A helical protein surface that mixes nonpolar and charged side chains sets a binder two chemical tasks. It must cover the nonpolar groups closely enough to displace water, and it must offer partners to the polar groups that lose their water along the way. The surface here belongs to an Hpt domain-containing protein from Erythrobacteraceae, and the binder is a nanobody of 118 residues.

Target sequence: MRMLPRSLDTALATAVGPDPALHRELRDALLESVERQVDLLRQARGDAHWYTVSARIRGLAVSFMDEDLTTVADAALLSAPGEPVVIDELTRWIEQTREEPIPG

Starting nanobody: QVQLQESGGGLVQAGGSLRLSCAASGTTFSENSYGWYRQAPGKERELVAGILIGGKTLYADSVKSRFTISRDNAKNTVYLQMNSLKPEDTAVYYCAAIDYTPTISRYWGQGTQVTVSS

This is the structural model for those sequences.
Amino acid sequence: MRMLPRSLDTALATAVGPDPALHRELRDALLESVERQVDLLRQARGDAHWYTVSARIRGLAVSFMDEDLTTVADAALLSAPGEPVVIDELTRWIEQTREEPIPG
Amino acid sequence: QVQLQESGGGLVQAGGSLRLSCAASGTTFSENSYGWYRQAPGKERELVAGILIGGKTLYADSVKSRFTISRDNAKNTVYLQMNSLKPEDTAVYYCAAIDYTPTISRYWGQGTQVTVSS
């Protein structure tokens, strides 16, 4: 999976205007929050825990209007705990989001 | 609240086809994700196919290219077209829905039996 379209940068610019420092702060906050939830998901030991954490990830994705992350979270909600494809897709989202250039 | 009713199961010979239906009520159909799961005797329930809000579909490797999930928003119904059935596909098939409002909730149907004879 890859992030297409990359609407996160557009949504952040709309919310906070062209200030690069504030834009970077919000993107970093989303990234940190998602990383924490993915770590919990890797440790999930049952359907209820997996489902709860997947729902939190979806909530984050919707709040920041990230369609790619929303799609992966929706797949997680349908999947069995520990599904490697879901974990791999979330990990790729994190790596891709960390590597995206910040508009200037 | 959300109610799911499966139908279309039955006995079929290997190589045959069946179409399962899952009628949904008590929810805004088009704003949910849906999945078909199956559970064979002595095995854990597994996801067979899923369809997300945006229309993206997911399939288990064991059924890829043989099964097709789809939905008809006008009929509030999710379908599973099952072709080239094998005895290994014998299971109770369950429909599930993820309803996102007001909170994210998962609902299950009662199941429909599919038996594939050799």
């Amino acid at each position: 999976m890859r992030m297409l379209p990359r609407s996160l940068d557009t949504a952040l610019a709309t919310a906070v205007g062209p200030d690069p420092a504030l834009h970077r702060e919000l993107r970093d906050a989303l990234l940190e929050s998602v990383e924490r939830q993915v770590d919990l998901l890797r440790q999930a030991r049952g359907d209820a825990h997996w489902y709860t954490v997947s729902a939190r990830i979806r909530g984050l994705a919707v709040s920041f209007m990230d369609e790619d992350l929303t799609t992966v979270a929706d797949a997680a909600l349908l999947s069995a705990p520990g599904e490697p494809v879901v974990i791999d897709e979330l990990t790729r989202w994190i790596e891709q989001t960390r590597e995206e250039p910040i508009p200037g | 609240q959300v109610q799911l009713q499966e139908s279309g199961g039955g006995l079929v010979q290997a190589g045959g086809s069946l179409r399962l239906s899952c009628a949904a009520s008590g929810t805004t159909f088009s704003e949910n994700s849906y999945g078909w799961y199956r559970q064979a005797p002595g095995k854990e329930r597994e996801l067979v196919a899923g369809i997300l809000i945006g229309g993206k579909t997911l399939y288990a490797d064991s059924v890829k290219s043989r099964f097709t999930i789809s939905r008809d928003n006008a009929k509030n119904t999710v379908y599973l077209q099952m072709n080239s059935l094998k005895p290994e596909d014998t299971a109770v098939y369950y429909c599930a829905a993820i309803d996102y409002t007001p909170t994210i909730s998962r609902y299950w149907g009662q199941g429909t039996q599919v038996t594939v004879s050799s």

Residues are numbered sequentially along each chain, without an antibody numbering scheme. Every structure and binding outcome below is computed, and none has been measured.

In the starting model, the nanobody's framework residues Y37 and L47 meet target L78, while L52 and L58 of the CDR2 loop lie against target A75. The CDR3 loop reaches across target D47, Y51, A55, R58, D74, L77 and L78. Each trial alters the running best, which at first is this starting design. All replacements are in the binder.

## Trial 1: I104G

Against the target, I104G makes for a far worse predicted binder. In CDR3, I104 rests against target Y51, A55, R58 and L77, and its backbone forms a hydrogen bond with Y51. With glycine, the model finds no reliable way to place the binder. Glycine keeps the backbone groups needed for that bond, so the likely causes are the missing nonpolar side chain and a more flexible loop. I104 stays.

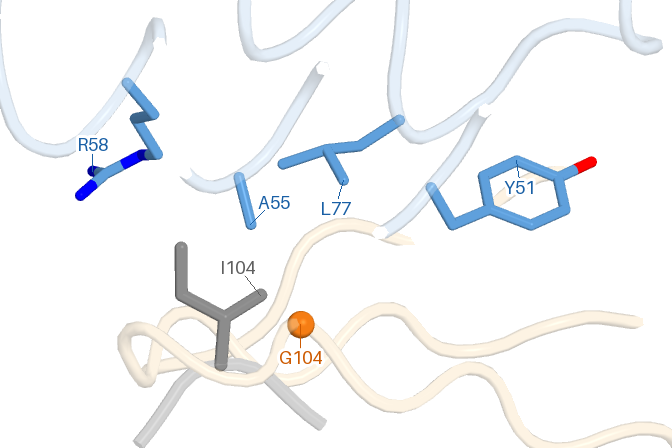
I104G beside target Y51, A55, R58 and L77, with the old side chain in gray, the new one in orange and target residues in blue. Throughout, dashed lines are the polar contacts of just the one model drawn; the description keeps to bonds found in a majority of the models.

## Trial 2: S105T

On a quick computational pass, S105T seems binding-neutral. This CDR3 residue bonds to target Y51 through its backbone, and threonine does the same. A main-chain hydrogen bond can survive a modest change of side chain, and the added methyl group brings no new contact. The running best keeps S105.

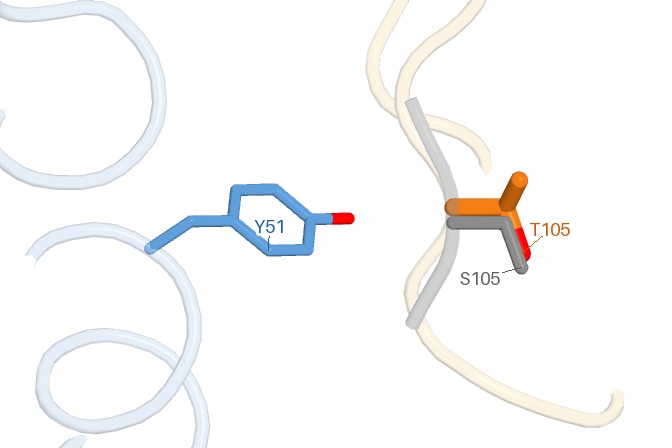
S105T with target Y51.

## Trial 3: G50S, Y100K and R106G

Against the running best, G50S, Y100K and R106G together are predicted to leave the nanobody a poorer binder. G50, in CDR2, only grazes target L78, but the two CDR3 residues are closely engaged. Y100 lies against target R58 and D74 and hydrogen-bonds to D74. R106 forms a salt bridge with target D47 and meets Y51 through both packing and a backbone hydrogen bond.

The variant has no dependable bound position. Lysine could in principle pair with D74, but it lacks a flat ring and brings positive charge near R58, while glycine cannot form a salt bridge at all. Either could be responsible, as could the serine, and all three are discarded.

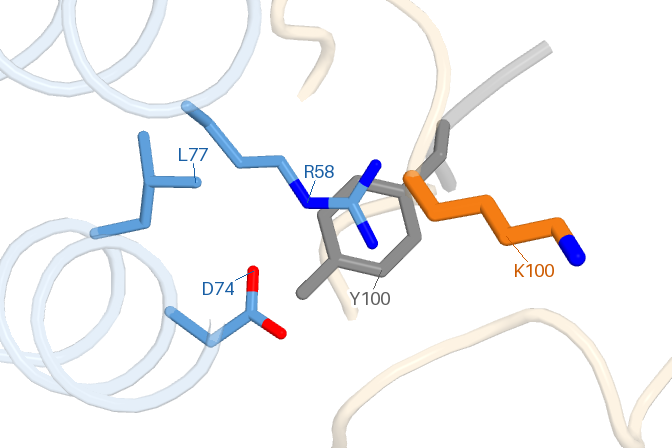
Y100K near target R58, D74 and L77, with the variant laid onto the earlier design's pose.

## Trial 4: S33W, K56Y and R106V

There is reason to expect that S33W, K56Y and R106V make binding much weaker. S33 in CDR1 lies at the fringe of target D74 and L78, and K56 in CDR2 brushes target T71. The model cannot settle on a complex once they are replaced along with R106. Large rings may crowd these edge positions, and valine has neither the reach nor the charge to pair with target D47. The effects cannot be separated, and none of these replacements is kept.

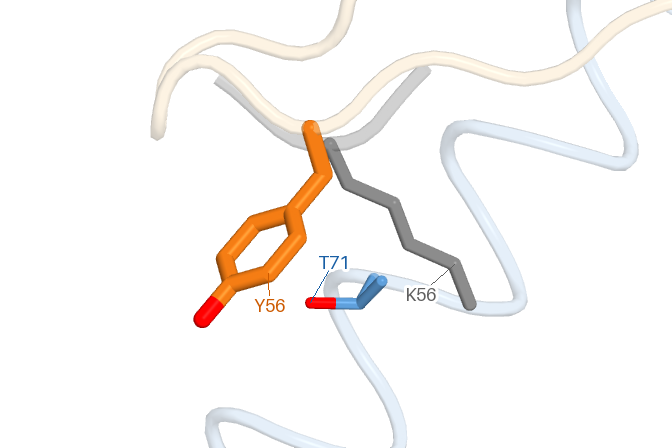
K56Y near target T71, with the variant superimposed on the earlier design's pose.

## Trial 5: Y34R

By the model's reckoning, the Y34R variant is about as good a binder as the running best. Tyrosine and arginine at this CDR1 position both make only glancing contact with target L78, which may be why so different a side chain is tolerated. Elsewhere, binder R45 gains a salt bridge with target D47, but an extra ion pair need not bring a net gain, since both charges must give up some water. Y34 stays.

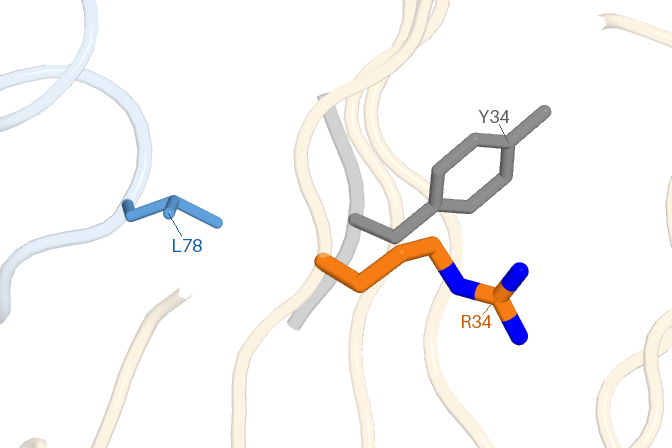
Y34R with target L78.

## Trial 6: I104D

With I104D, the binder is predicted to hold the target far less firmly. The isoleucine contacts with target Y51, A55, R58 and L77 give way to a complex that the model cannot place with confidence. Aspartate might seem a natural partner for R58, but it would also put a charge against the hydrocarbon of A55 and L77. Taken with the glycine result, this suggests that position 104 needs a nonpolar side chain. The replacement is rejected.

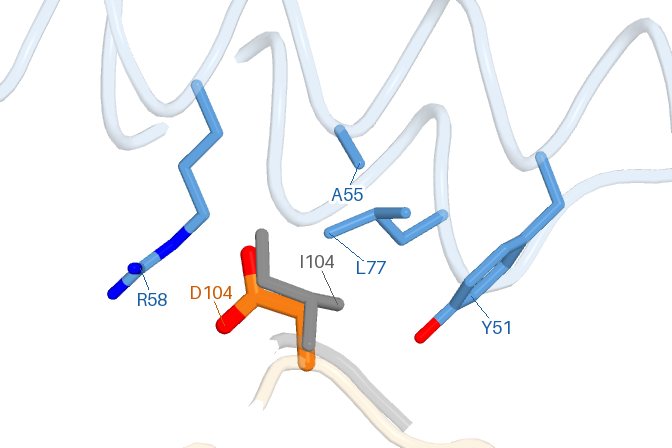
I104D among target Y51, A55, R58 and L77.

## Trial 7: I53V

I53V makes for a better binder in the prediction. This CDR2 residue only skims target R58 and D74, before and after the change. Valine keeps the branched shape of isoleucine with one carbon fewer, which might ease the fit beside these charged groups, but the contacts do not explain the gain. V53 joins the running best.

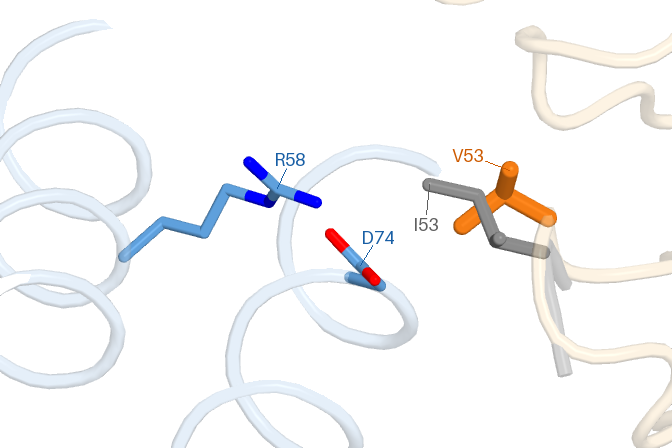
I53V beside target R58 and D74.

## Trial 8: D99S

In the computed comparison, D99S seems to leave binding much as it is. Although position 99 lies between two CDR3 residues that touch the target, neither aspartate nor serine makes a lasting contact there. Its negative charge appears to matter little, and the running best retains D99.

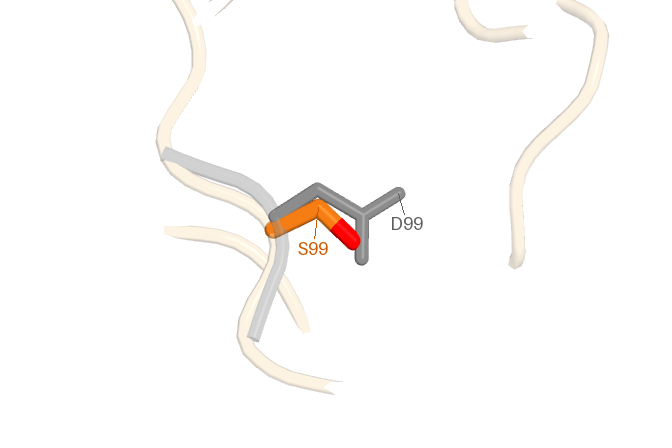
D99S, with no target residue close enough to be drawn.

## Trial 9: E31L, T57L and I104V

Compared with the running best, E31L, T57L and I104V are predicted to yield a better binder. Positions 31 in CDR1 and 57 in CDR2 have no steady contact with the target in either form. V104 keeps the backbone hydrogen bond to target Y51 and the packing against A55 and L77, while giving up the packing against Y51 and R58. Meanwhile binder L52 gains contact with target A75 and L78, and binder K56 forms a salt bridge with target E89.

Valine preserves the nonpolar character that glycine and aspartate lack, and its smaller size may let the binder settle slightly differently. The leucines could also act indirectly, so the gain belongs to the set. All three are carried forward.

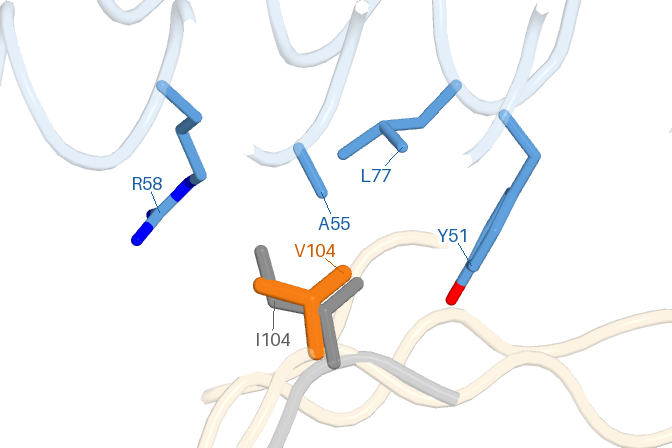
I104V with target Y51, A55, R58 and L77.

## Trial 10: T101F

T101F can be expected to make binding weaker. Neither threonine nor phenylalanine at this CDR3 position touches the target consistently, so the contacts offer no explanation. One possibility is that a large ring with nothing to cover disturbs the loop next to Y100. T101 remains.

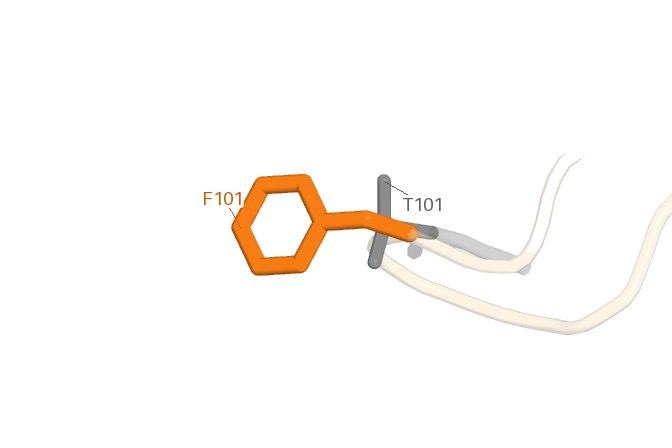
T101F, with no target residue near enough to be shown.

## Trial 11: G54N

The model rates the G54N variant a stronger binder than the running best. Glycine at this CDR2 position makes no steady contact, whereas asparagine forms a hydrogen bond with target T71. Its compact amide can both donate and accept hydrogen bonds, which suits a threonine partner. The predicted gain comes even though binder L52 loses contact with target L78 and the salt bridge from binder K56 to target E89 disappears. N54 enters the running best.

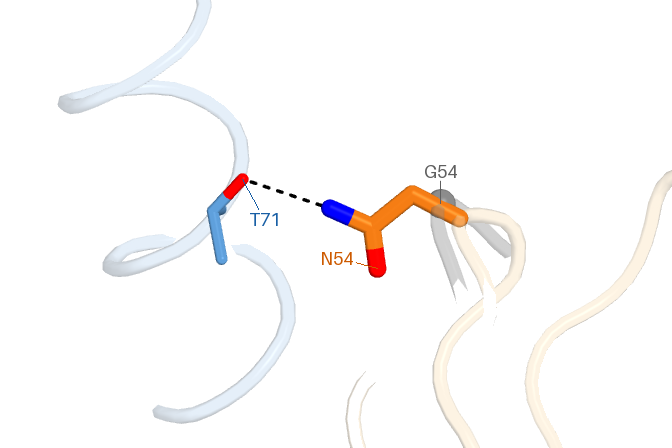
G54N with target T71.

## Trial 12: N54H

With N54H, the modelled binder holds the target much less firmly. Histidine loses the hydrogen bond to target T71 and finds no lasting contact of its own, and binder V104 parts from target A55. The L52 contact with target L78 and the K56 salt bridge with target E89 return without making up the difference. Histidine is polar too, but its ring is bulkier than an amide and probably cannot present its nitrogens at a useful angle here. N54 stays.

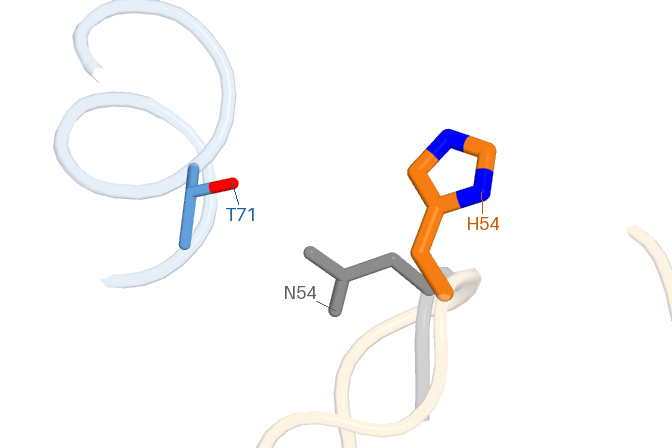
N54H with target T71.

## Trial 13: G50V, L52P and S105N

Against the target, G50V, L52P and S105N make for a worse predicted binder. The nanobody shifts on the surface. In CDR2, position 50 goes from grazing target L78 to resting against A75, and position 52 trades target D74 and A75 for T71. In CDR3, N105 loses the backbone hydrogen bond to target Y51.

The shift reaches unchanged residues as well. Binder S33 now touches and hydrogen-bonds to target D74, and binder Y37 moves its hydrogen bond from the backbone of L78 to that of A75. Binder L47 leaves L78, and N54 loses its bond to T71. Added bulk at 50 or a rigid proline at 52 could plausibly displace the binder, though no single replacement can be blamed. The set is dropped.

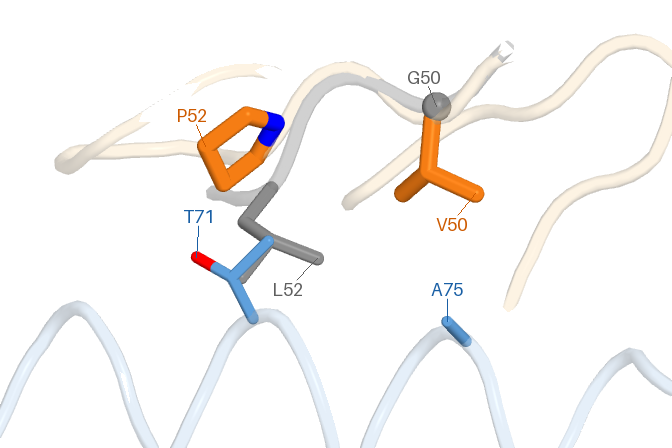
L52P and G50V near target T71 and A75, with the old binder laid onto the new pose.

## Trial 14: I98T

A computed look at I98T suggests that it badly hurts binding. I98, in CDR3, nestles against target L77 and L78, and with threonine no convincing complex emerges. Threonine is similarly branched, but it is smaller and carries a hydroxyl group. Leucine side chains offer that group no hydrogen bond, so the replacement probably exchanges good nonpolar packing for an unsatisfied polar atom. I98 is retained.

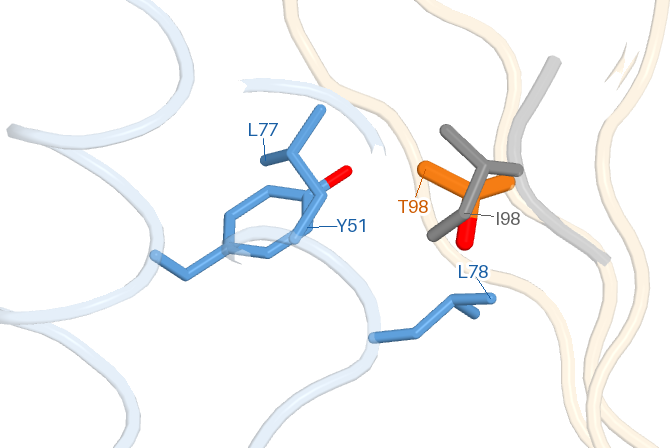
I98T near target Y51, L77 and L78, with the variant placed in the earlier design's pose.

## Trial 15: N54F

Relative to the running best, N54F is predicted to leave a far poorer binder. Phenylalanine cannot reproduce the asparagine hydrogen bond to target T71, and the binder's placement becomes uncertain. Glycine also lacks that bond yet gives a well-defined complex, so bulk probably contributes. With the histidine result, this suggests that rings fit poorly at 54. The asparagine is kept.

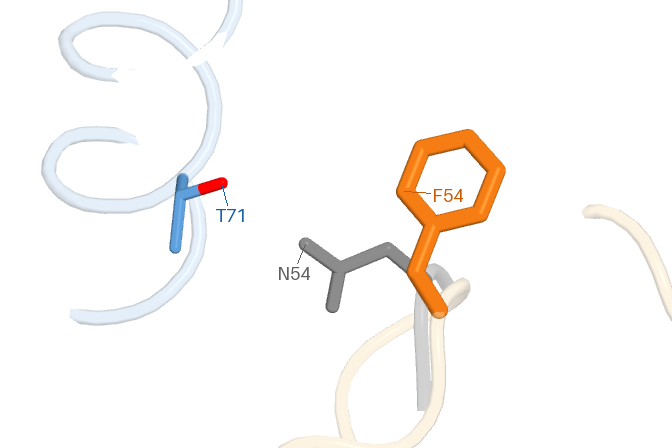
N54F near target T71, with the variant overlaid on the earlier design's pose.

## Trial 16: R106I

There is reason to expect much weaker binding from R106I. The salt bridge to target D47 is lost, along with the packing and backbone hydrogen bond at Y51. The nanobody takes a different pose, in which I106 touches target A15, away from the original site. This single replacement suggests that the long, charged arginine helps fix the binder's position. It also fits the results of trials 3 and 4, without clearing the other replacements made there. R106 stays.

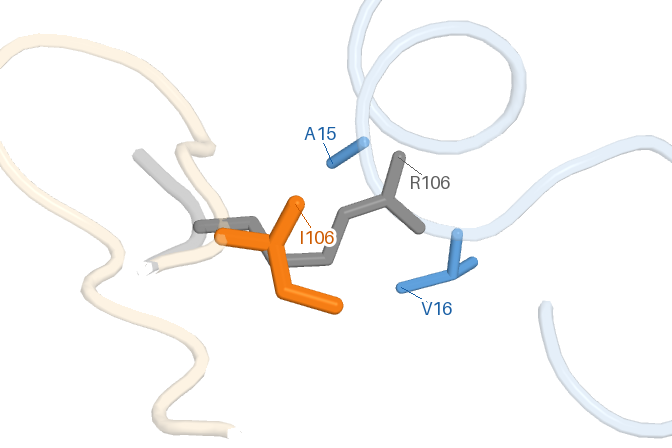
R106I near target A15 and V16, with the old binder laid onto the new pose.

## What the target asks of a binder

The best design overall comes from trial 11 and carries E31L, I53V, G54N, T57L and I104V. It is predicted to bind far better than the starting nanobody, and its interface is modelled with confidence.

Final nanobody: QVQLQESGGGLVQAGGSLRLSCAASGTTFSLNSYGWYRQAPGKERELVAGILVNGKLLYADSVKSRFTISRDNAKNTVYLQMNSLKPEDTAVYYCAAIDYTPTVSRYWGQGTQVTVSS

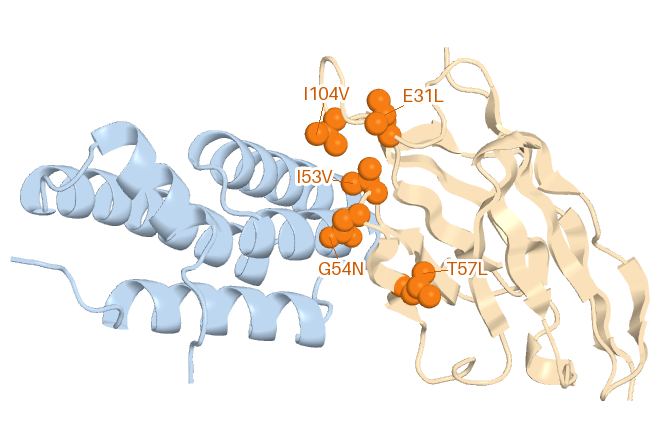
The whole final complex, with the target in pale blue, the binder in pale orange and the side chains that differ from the start as orange spheres.

The predictions favor nonpolar cover for target A55, A75, L77 and L78. Binder I98 and a branched aliphatic residue at 104 supply it from CDR3, alongside L47, L52 and L58. Binder Y37 both touches L78 and hydrogen-bonds to its backbone, although these last four positions are not tested singly.

Around that patch, the predictions favor well-matched polar partners: arginine at 106 for target D47 and Y51, and asparagine at 54 for T71. Serine or threonine at 105 preserves a backbone bond to Y51. Tyrosine at 100 meets R58 and D74, though it is replaced only as part of a set. Valine is preferred to isoleucine at 53 for reasons the contacts leave open, and positions 34 and 99 tolerate the changes tried.

The predictions argue against glycine or aspartate at 104, threonine at 98, rings at 54, phenylalanine at 101 and loss of the arginine at 106. They also give little reason to collect extra salt bridges at the rim, where such pairs appear in better, unchanged and worse variants alike.